# Changing a helical minibinder against a MarR-type domain

How can a binder satisfy a surface that mixes positively charged side chains, polar groups and nonpolar patches? Each calls for different chemistry, and burying a polar group without a partner carries a cost. Here that surface belongs to a bacterial HTH marR-type domain-containing protein, faced by an 81-residue minibinder.

Target sequence: MSSRNKNDMKKNPVSENVQLRLEHFLPYRLSILTNKISASIADTYRGKFGLSITEWRIMAVLGEYPKISADEVSIKTQIEKSILSRAIAKLLLRKLIEREFSKTDRRRSILTLTASGMSVYEEVVPLALQYESQLLKCFSGSEYEQFSKLLERLFQHVGKDSAQIL

Starting binder: NNREEEIRRLREEIRRLREIIRRLQAAQDEVLRRAAEREANGDDDEDARQEAIRILTELSNAEDYYMKQLNTVILILQILQ

This is the structural model for those sequences.
Amino acid sequence: MSSRNKNDMKKNPVSENVQLRLEHFLPYRLSILTNKISASIADTYRGKFGLSITEWRIMAVLGEYPKISADEVSIKTQIEKSILSRAIAKLLLRKLIEREFSKTDRRRSILTLTASGMSVYEEVVPLALQYESQLLKCFSGSEYEQFSKLLERLFQHVGKDSAQIL
Amino acid sequence: NNREEEIRRLREEIRRLREIIRRLQAAQDEVLRRAAEREANGDDDEDARQEAIRILTELSNAEDYYMKQLNTVILILQILQ
Repeated sequence: MSSRNKNDMKKNPVSENVQLRLEHFLPYRLSILTNKISASIADTYRGKFGLSITEWRIMAVLGEYPKISADEVSIKTQIEKSILSRAIAKLLLRKLIEREFSKTDRRRSILTLTASGMSVYEEVVPLALQYESQLLKCFSGSEYEQFSKLLERLFQHVGKDSAQIL
Repeated sequence: NNREEEIRRLREEIRRLREIIRRLQAAQDEVLRRAAEREANGDDDEDARQEAIRILTELSNAEDYYMKQLNTVILILQILQ
């Protein structure tokens, strides 16, 4: 005989008693850590070259993938279209990138680093890699190997089940 | 209750930060518009170009600062909801 008093059966003890402590909540901790790392890497290029984080991200993509379209840059950076367009205009004004329109589709443009843009890219990359090296000194080699494996496991888990997790 | 009040405060902060960012973006767009007009008119004013770059750098740094704050507040709101 089910004698459940119906409002009592609606309770969810997890939702009623759960307190979120942000400093112990992994997504928040990762966000804060990423922000600190990004700010530190940005110090290698902001003061000397006046580049924003968005502008550097575009240049980094163009340094790795020469001669790609603005649409491809958008996909690789996941930057919202209006923000991307503004950053491209700033890089063009700085003469760090150049734009050529396609002969077959005049609405499509190809972006490349100029000689000056390549010089900036080649100066920033080693500084960013040096920062990463210094950052990782807080781990022993075996600790880093373990950390890297755990991070990859989490990436794979989120990627496989993202629709079901959400 | 306290959660509902905190959610309301976070939503208000998001609106405030978005408006600040919008104004910074609009300011950048105006500087870029004027620079494009100078180039289209064949106006080869290197001092004006360098001043535009200086202003855009300051506006970009401010935008980056507030965008980081906005992203943090959005994350907290998503967690509380």

None of these binders has been made or tested; all structures and outcomes are computed. Residues belong to the binder unless marked as the target's. Each variant is built on and compared with the current lead, initially the starting binder.

1. Does D29G/L56M bind better or worse than the current lead? Far worse, by prediction. Glycine removes the salt bridge from D29, in helix 1, to target R86, while M56 in helix 2 still meets target K90. The binder shifts, and a new bridge from E63 to target R86 apparently cannot compensate.

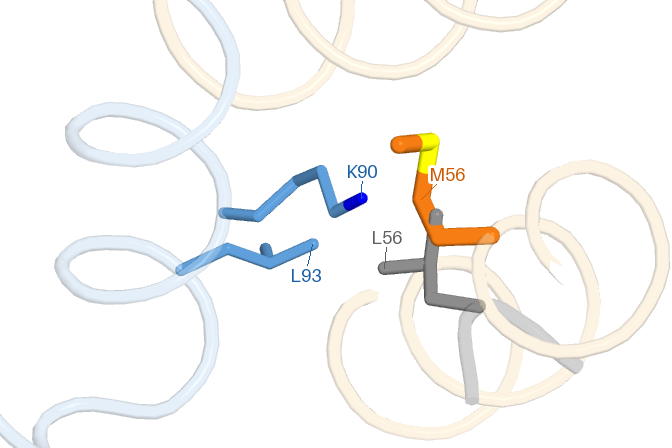
L56M beside target K90 and L93, with the old side chain gray, the new one orange and target residues blue. Only one of the repeated predictions is pictured each time, with dashes for its possible hydrogen bonds; the discussion ignores those that don't recur across predictions.

2. What verdict does R49E/I79Q earn? Very unfavorable; predicted binding plunges. In the lead, R49 hydrogen-bonds to the backbone of target L93, and I79 rests against target L20 and L22. The variant cannot be placed reliably, so blaming a lost donor or a polar group among leucines is only inference.

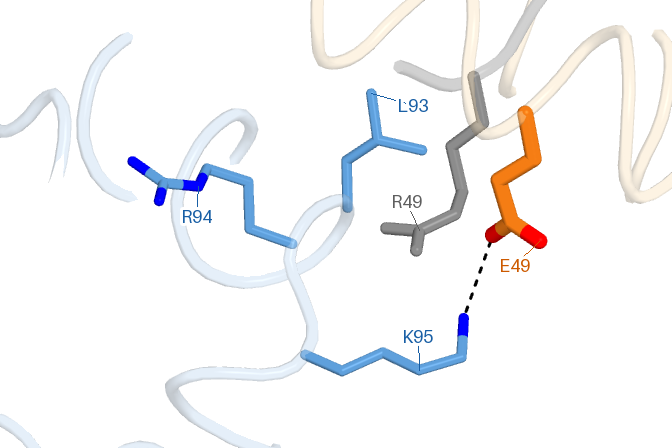
R49E with target L93, R94 and K95.

3. Does Q28L/L75F help or hurt? It hurts modelled binding badly. Leucine cannot reproduce the Q28 hydrogen bond to target K90, and phenylalanine adds bulk where L75 meets target Y28. With no dependable bound arrangement, the cause stays uncertain.

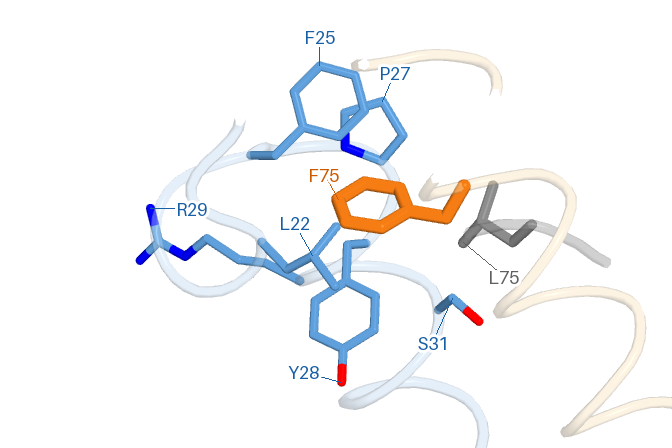
L75F laid onto the earlier pose, near target F25, P27, Y28 and S31.

4. Does L56V/K68M lose affinity? No, it is predicted to gain. V56 keeps the contact with target K90. K68 sits near the like charge of target R46, whereas M68 lies against target S38 and A39, and D64 now reaches target S52 and I53. Less repulsion and better packing are plausible causes, though neither change is isolated. Both carry forward.

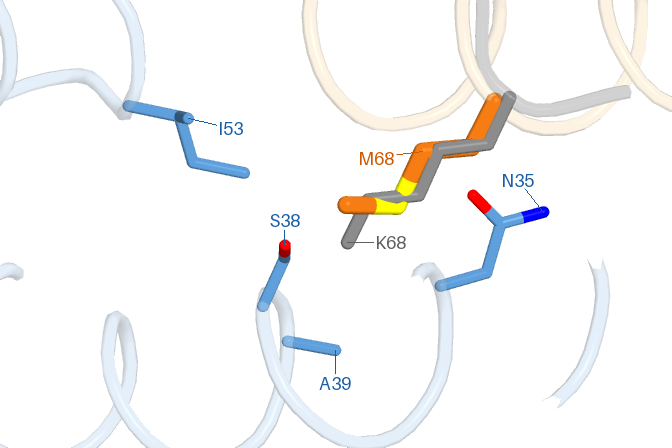
K68M with target N35, S38, A39 and I53.

5. Should Q25M/I53M boost binding? No, expect a steep decline. M25 still meets target R86, and M53 still meets target L93 and R94, so the direct contacts explain little. Elsewhere, A35 and N61 lose contacts, perhaps reflecting a poorer fit.

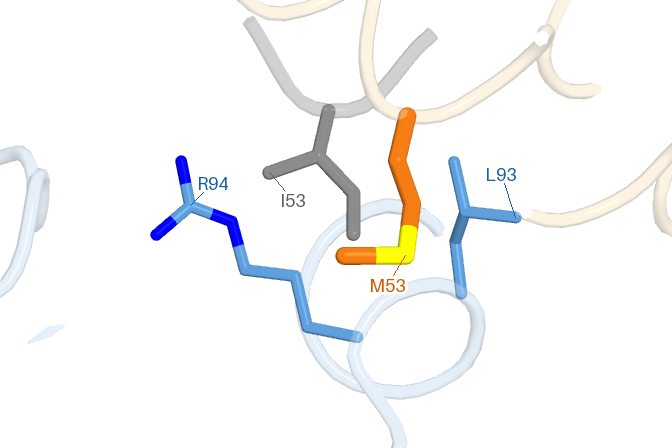
I53M beside target L93 and R94.

6. Is L32G/S60Q a better or worse binder than the current lead? Much worse in the model. Glycine gives up the packing of L32 against target A89 and K90. Position 60 exchanges its hydrogen bond to target K90 for one to the backbone of target G50. The binder shifts, suggesting that the original contacts help seat it.

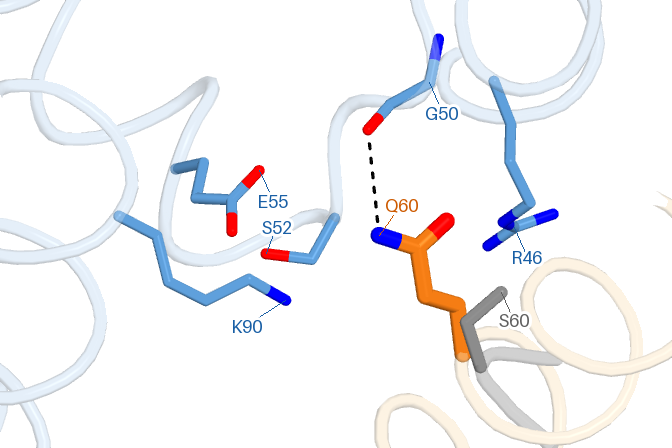
S60Q near target G50, S52 and K90, with the old binder laid onto the new pose.

7. What is the verdict on E63G/M68W? Unfavorable; computed binding goes down. The lead's salt bridge from E63 to target R86 disappears, as do the M68 contacts with target S38 and A39. Neither replacement finds a lasting partner; tryptophan may be too bulky for the place methionine occupies.

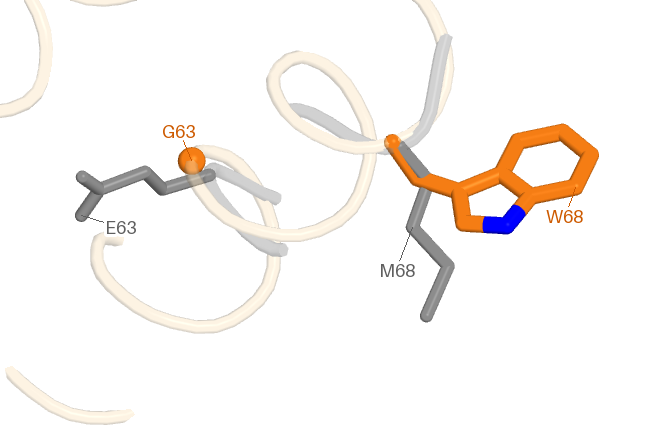
M68W and E63G, with the old binder laid onto the new pose and no target residue close enough to draw.

8. Does A52Q/D64S hurt or help? It hurts predicted binding. Q52 reaches target L93 more fully than alanine does. Serine, however, loses the D64 contacts with target S52 and I53, including a hydrogen bond to the latter's backbone, which probably outweighs that gain.

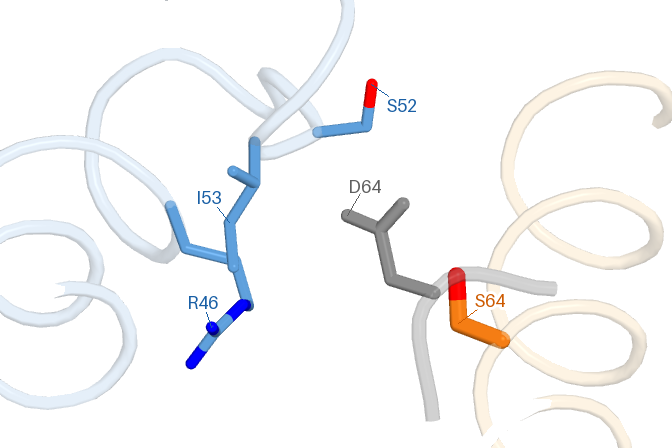
D64S with target R46, S52 and I53.

9. Does R49G/L75F lose affinity? Yes, a large loss is predicted. F75 extends beyond target Y28 to target P27 and S31, but G49 abandons target L93 and K95, backbone hydrogen bond included. Arginine may be worth keeping despite the like charge nearby, although phenylalanine could share the blame.

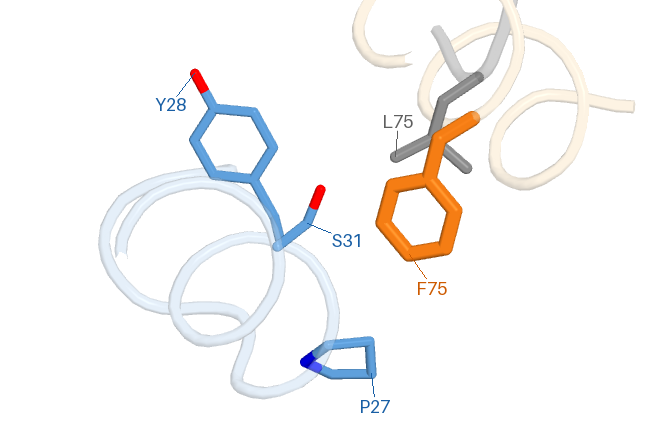
L75F beside target P27, Y28 and S31.

10. Is a boost likely from I53V/L75S? No, expect a sharp fall. V53 retains the contacts with target L93 and R94, while S75 loses leucine's contact with target Y28. Removing nonpolar cover from that aromatic ring seems the likelier cause.

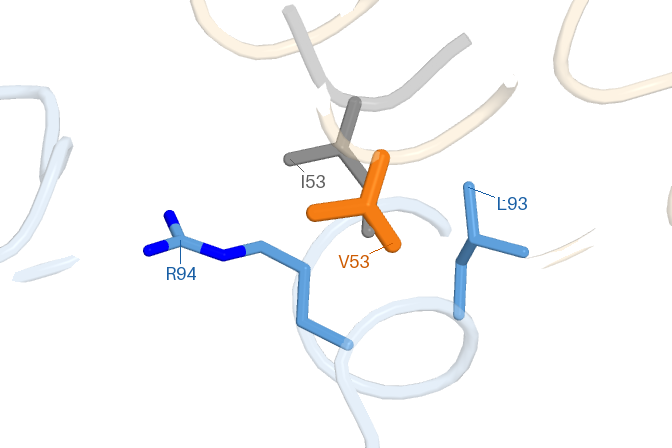
I53V beside target L93 and R94.

11. Does I53Y/D64H bind better or worse than the current lead? Far worse, as computed. Y53 keeps isoleucine's partners and adds a hydrogen bond to target R94. Yet H64 lets go of target S52 and I53, and the binder moves, consistent with aspartate serving as an anchor.

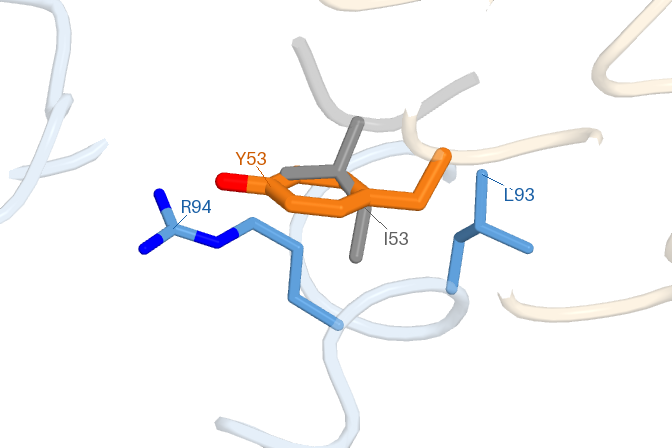
I53Y beside target L93 and R94.

12. How should D29L/M67Q be judged? Strongly unfavorable for predicted binding. Position 67 only grazes target I83, before and after. L29 still touches target R86 but cannot form a salt bridge, suggesting that charge matters more here than mere contact.

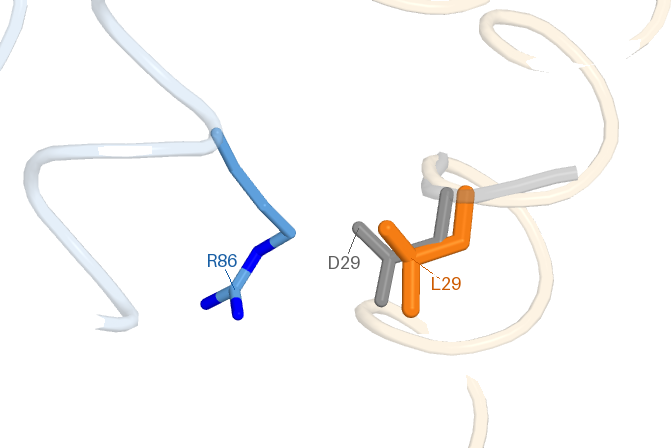
D29L beside target R86.

13. Does V56A/D64L help or hurt? It hurts modelled binding severely. A56 still reaches target K90, but L64 loses target S52 and I53, and the binder repositions. Leucine is branched like aspartate but has no side-chain oxygen, so the missing hydrogen bond is again a suspect.

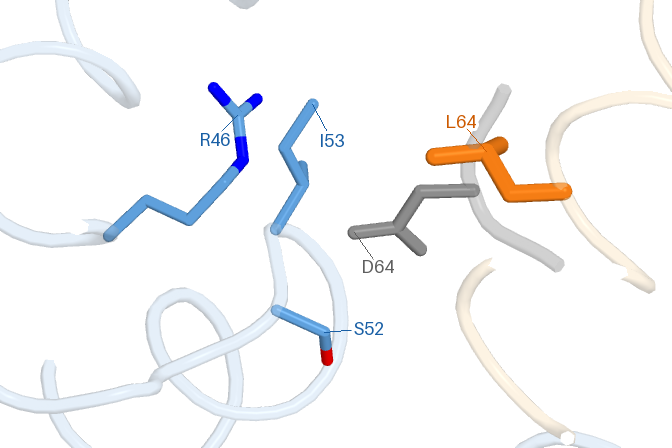
D64L with target R46, S52 and I53.

14. Does T57I/N61F cost affinity? No, predicted affinity rises. I57 stays against target G50 and gives up threonine's hydrogen bond to target K90, which Q28 now engages. F61 keeps asparagine's contact with target R46 and adds target G50. Broader nonpolar packing may explain the pair's gain, and this variant becomes the current lead.

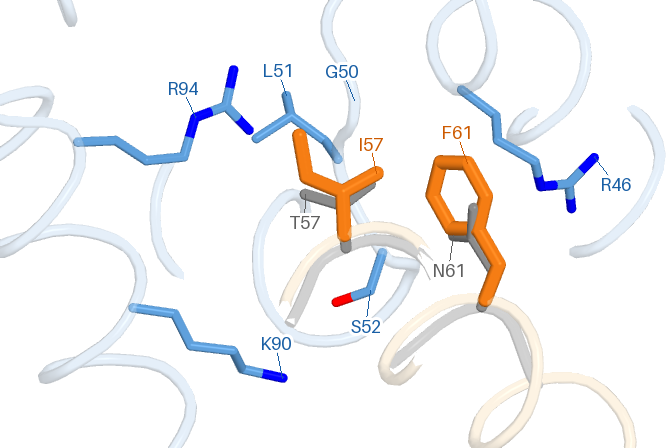
N61F and T57I near target R46, G50 and K90.

15. Should F61E/I79F strengthen binding? No, expect a decline. E61 touches target R46 without forming a salt bridge and loses target G50. F79 adds target P27 and Y28 to isoleucine's partners. Those additions apparently do not repay the ring lost at 61, or themselves fit poorly.

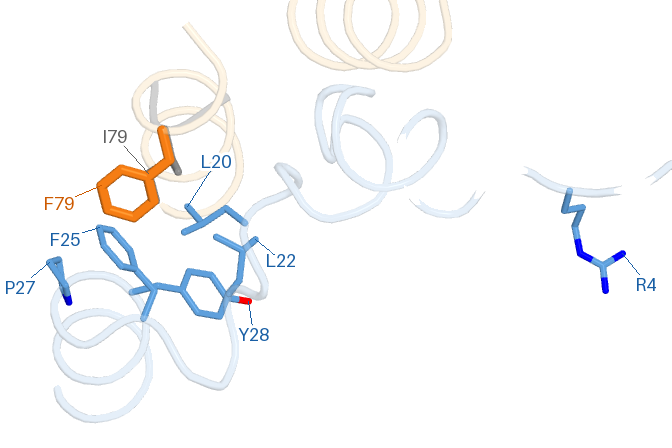
I79F among target L20, L22, F25, P27 and Y28.

16. Is E63S/Q81R better or worse than the current lead? Much worse; predicted binding drops. Serine loses the glancing E63 contacts with target R86 and K90, and terminal position 81 has no stable partner either way. R49 and D64 also lose contacts. Making the binder less negative may disfavor this basic surface, but the direct contacts hardly explain so large a drop.

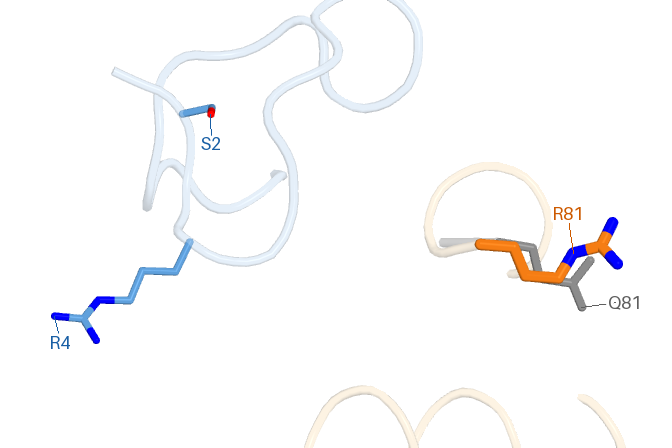
Q81R with target S2 and R4.

17. What verdict fits E63D/L80D? Unfavorable; modelled binding falls. The shorter D63 keeps its charge but no longer brushes target R86 and K90. Position 80 stays unengaged, while R49, D64 and I76 each lose packing. Aspartate's poor helix-forming tendency may contribute.

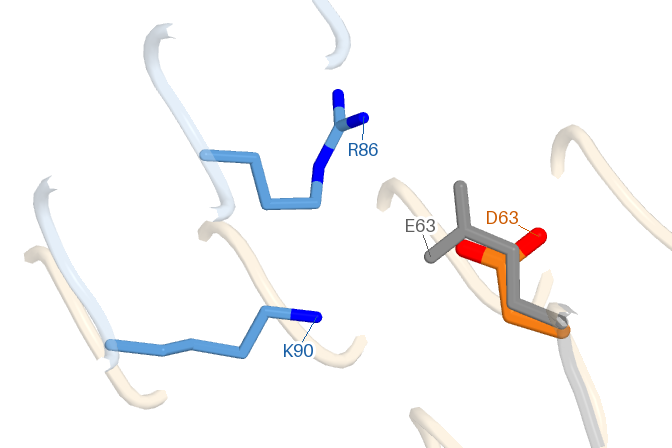
E63D with target R86 and K90.

18. Does V56I/I79V lose affinity? No, predicted affinity is about the same. Position 56 still meets target K90, and position 79 still meets target L20, L22 and F25. These small aliphatic changes seem tolerated together, and the current lead stays.

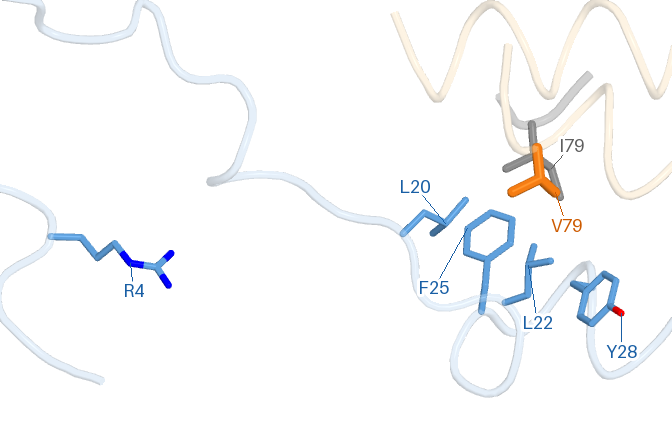
I79V among target L20, L22, F25 and Y28.

The best design overall is variant 14, which carries L56V/T57I/N61F/K68M. It is predicted to bind far better than the start, through a confidently modelled interface.

Final binder: NNREEEIRRLREEIRRLREIIRRLQAAQDEVLRRAAEREANGDDDEDARQEAIRIVIELSFAEDYYMMQLNTVILILQILQ

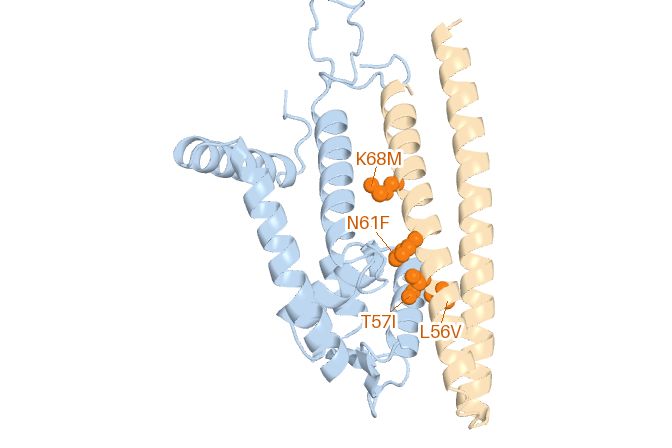
The final complex, with the target pale blue, the binder pale orange and side chains differing from the start as orange spheres.

What does this target want? Because changes come in pairs, preferences at single positions remain inferences. Along the target's basic stretch from R86 to K95, the predictions favor an acid at binder position 29, hydrogen-bonding groups at 28 and 60, arginine at 49 and glutamate at 63, supported by aliphatic side chains at 32, 53 and 56.

In the middle, they favor isoleucine at 57 and an aromatic ring at 61 over target G50, aspartate at 64 for the backbone of target I53, and uncharged, flexible methionine at 68. At the far end, they favor leucine at 75 against target Y28 and isoleucine or valine at 79 against the target's nonpolar loop.

They disfavor glycine at contact positions, polar groups facing that nonpolar patch, lysine or tryptophan at 68, and giving up D29 or D64, even when new contacts appear elsewhere.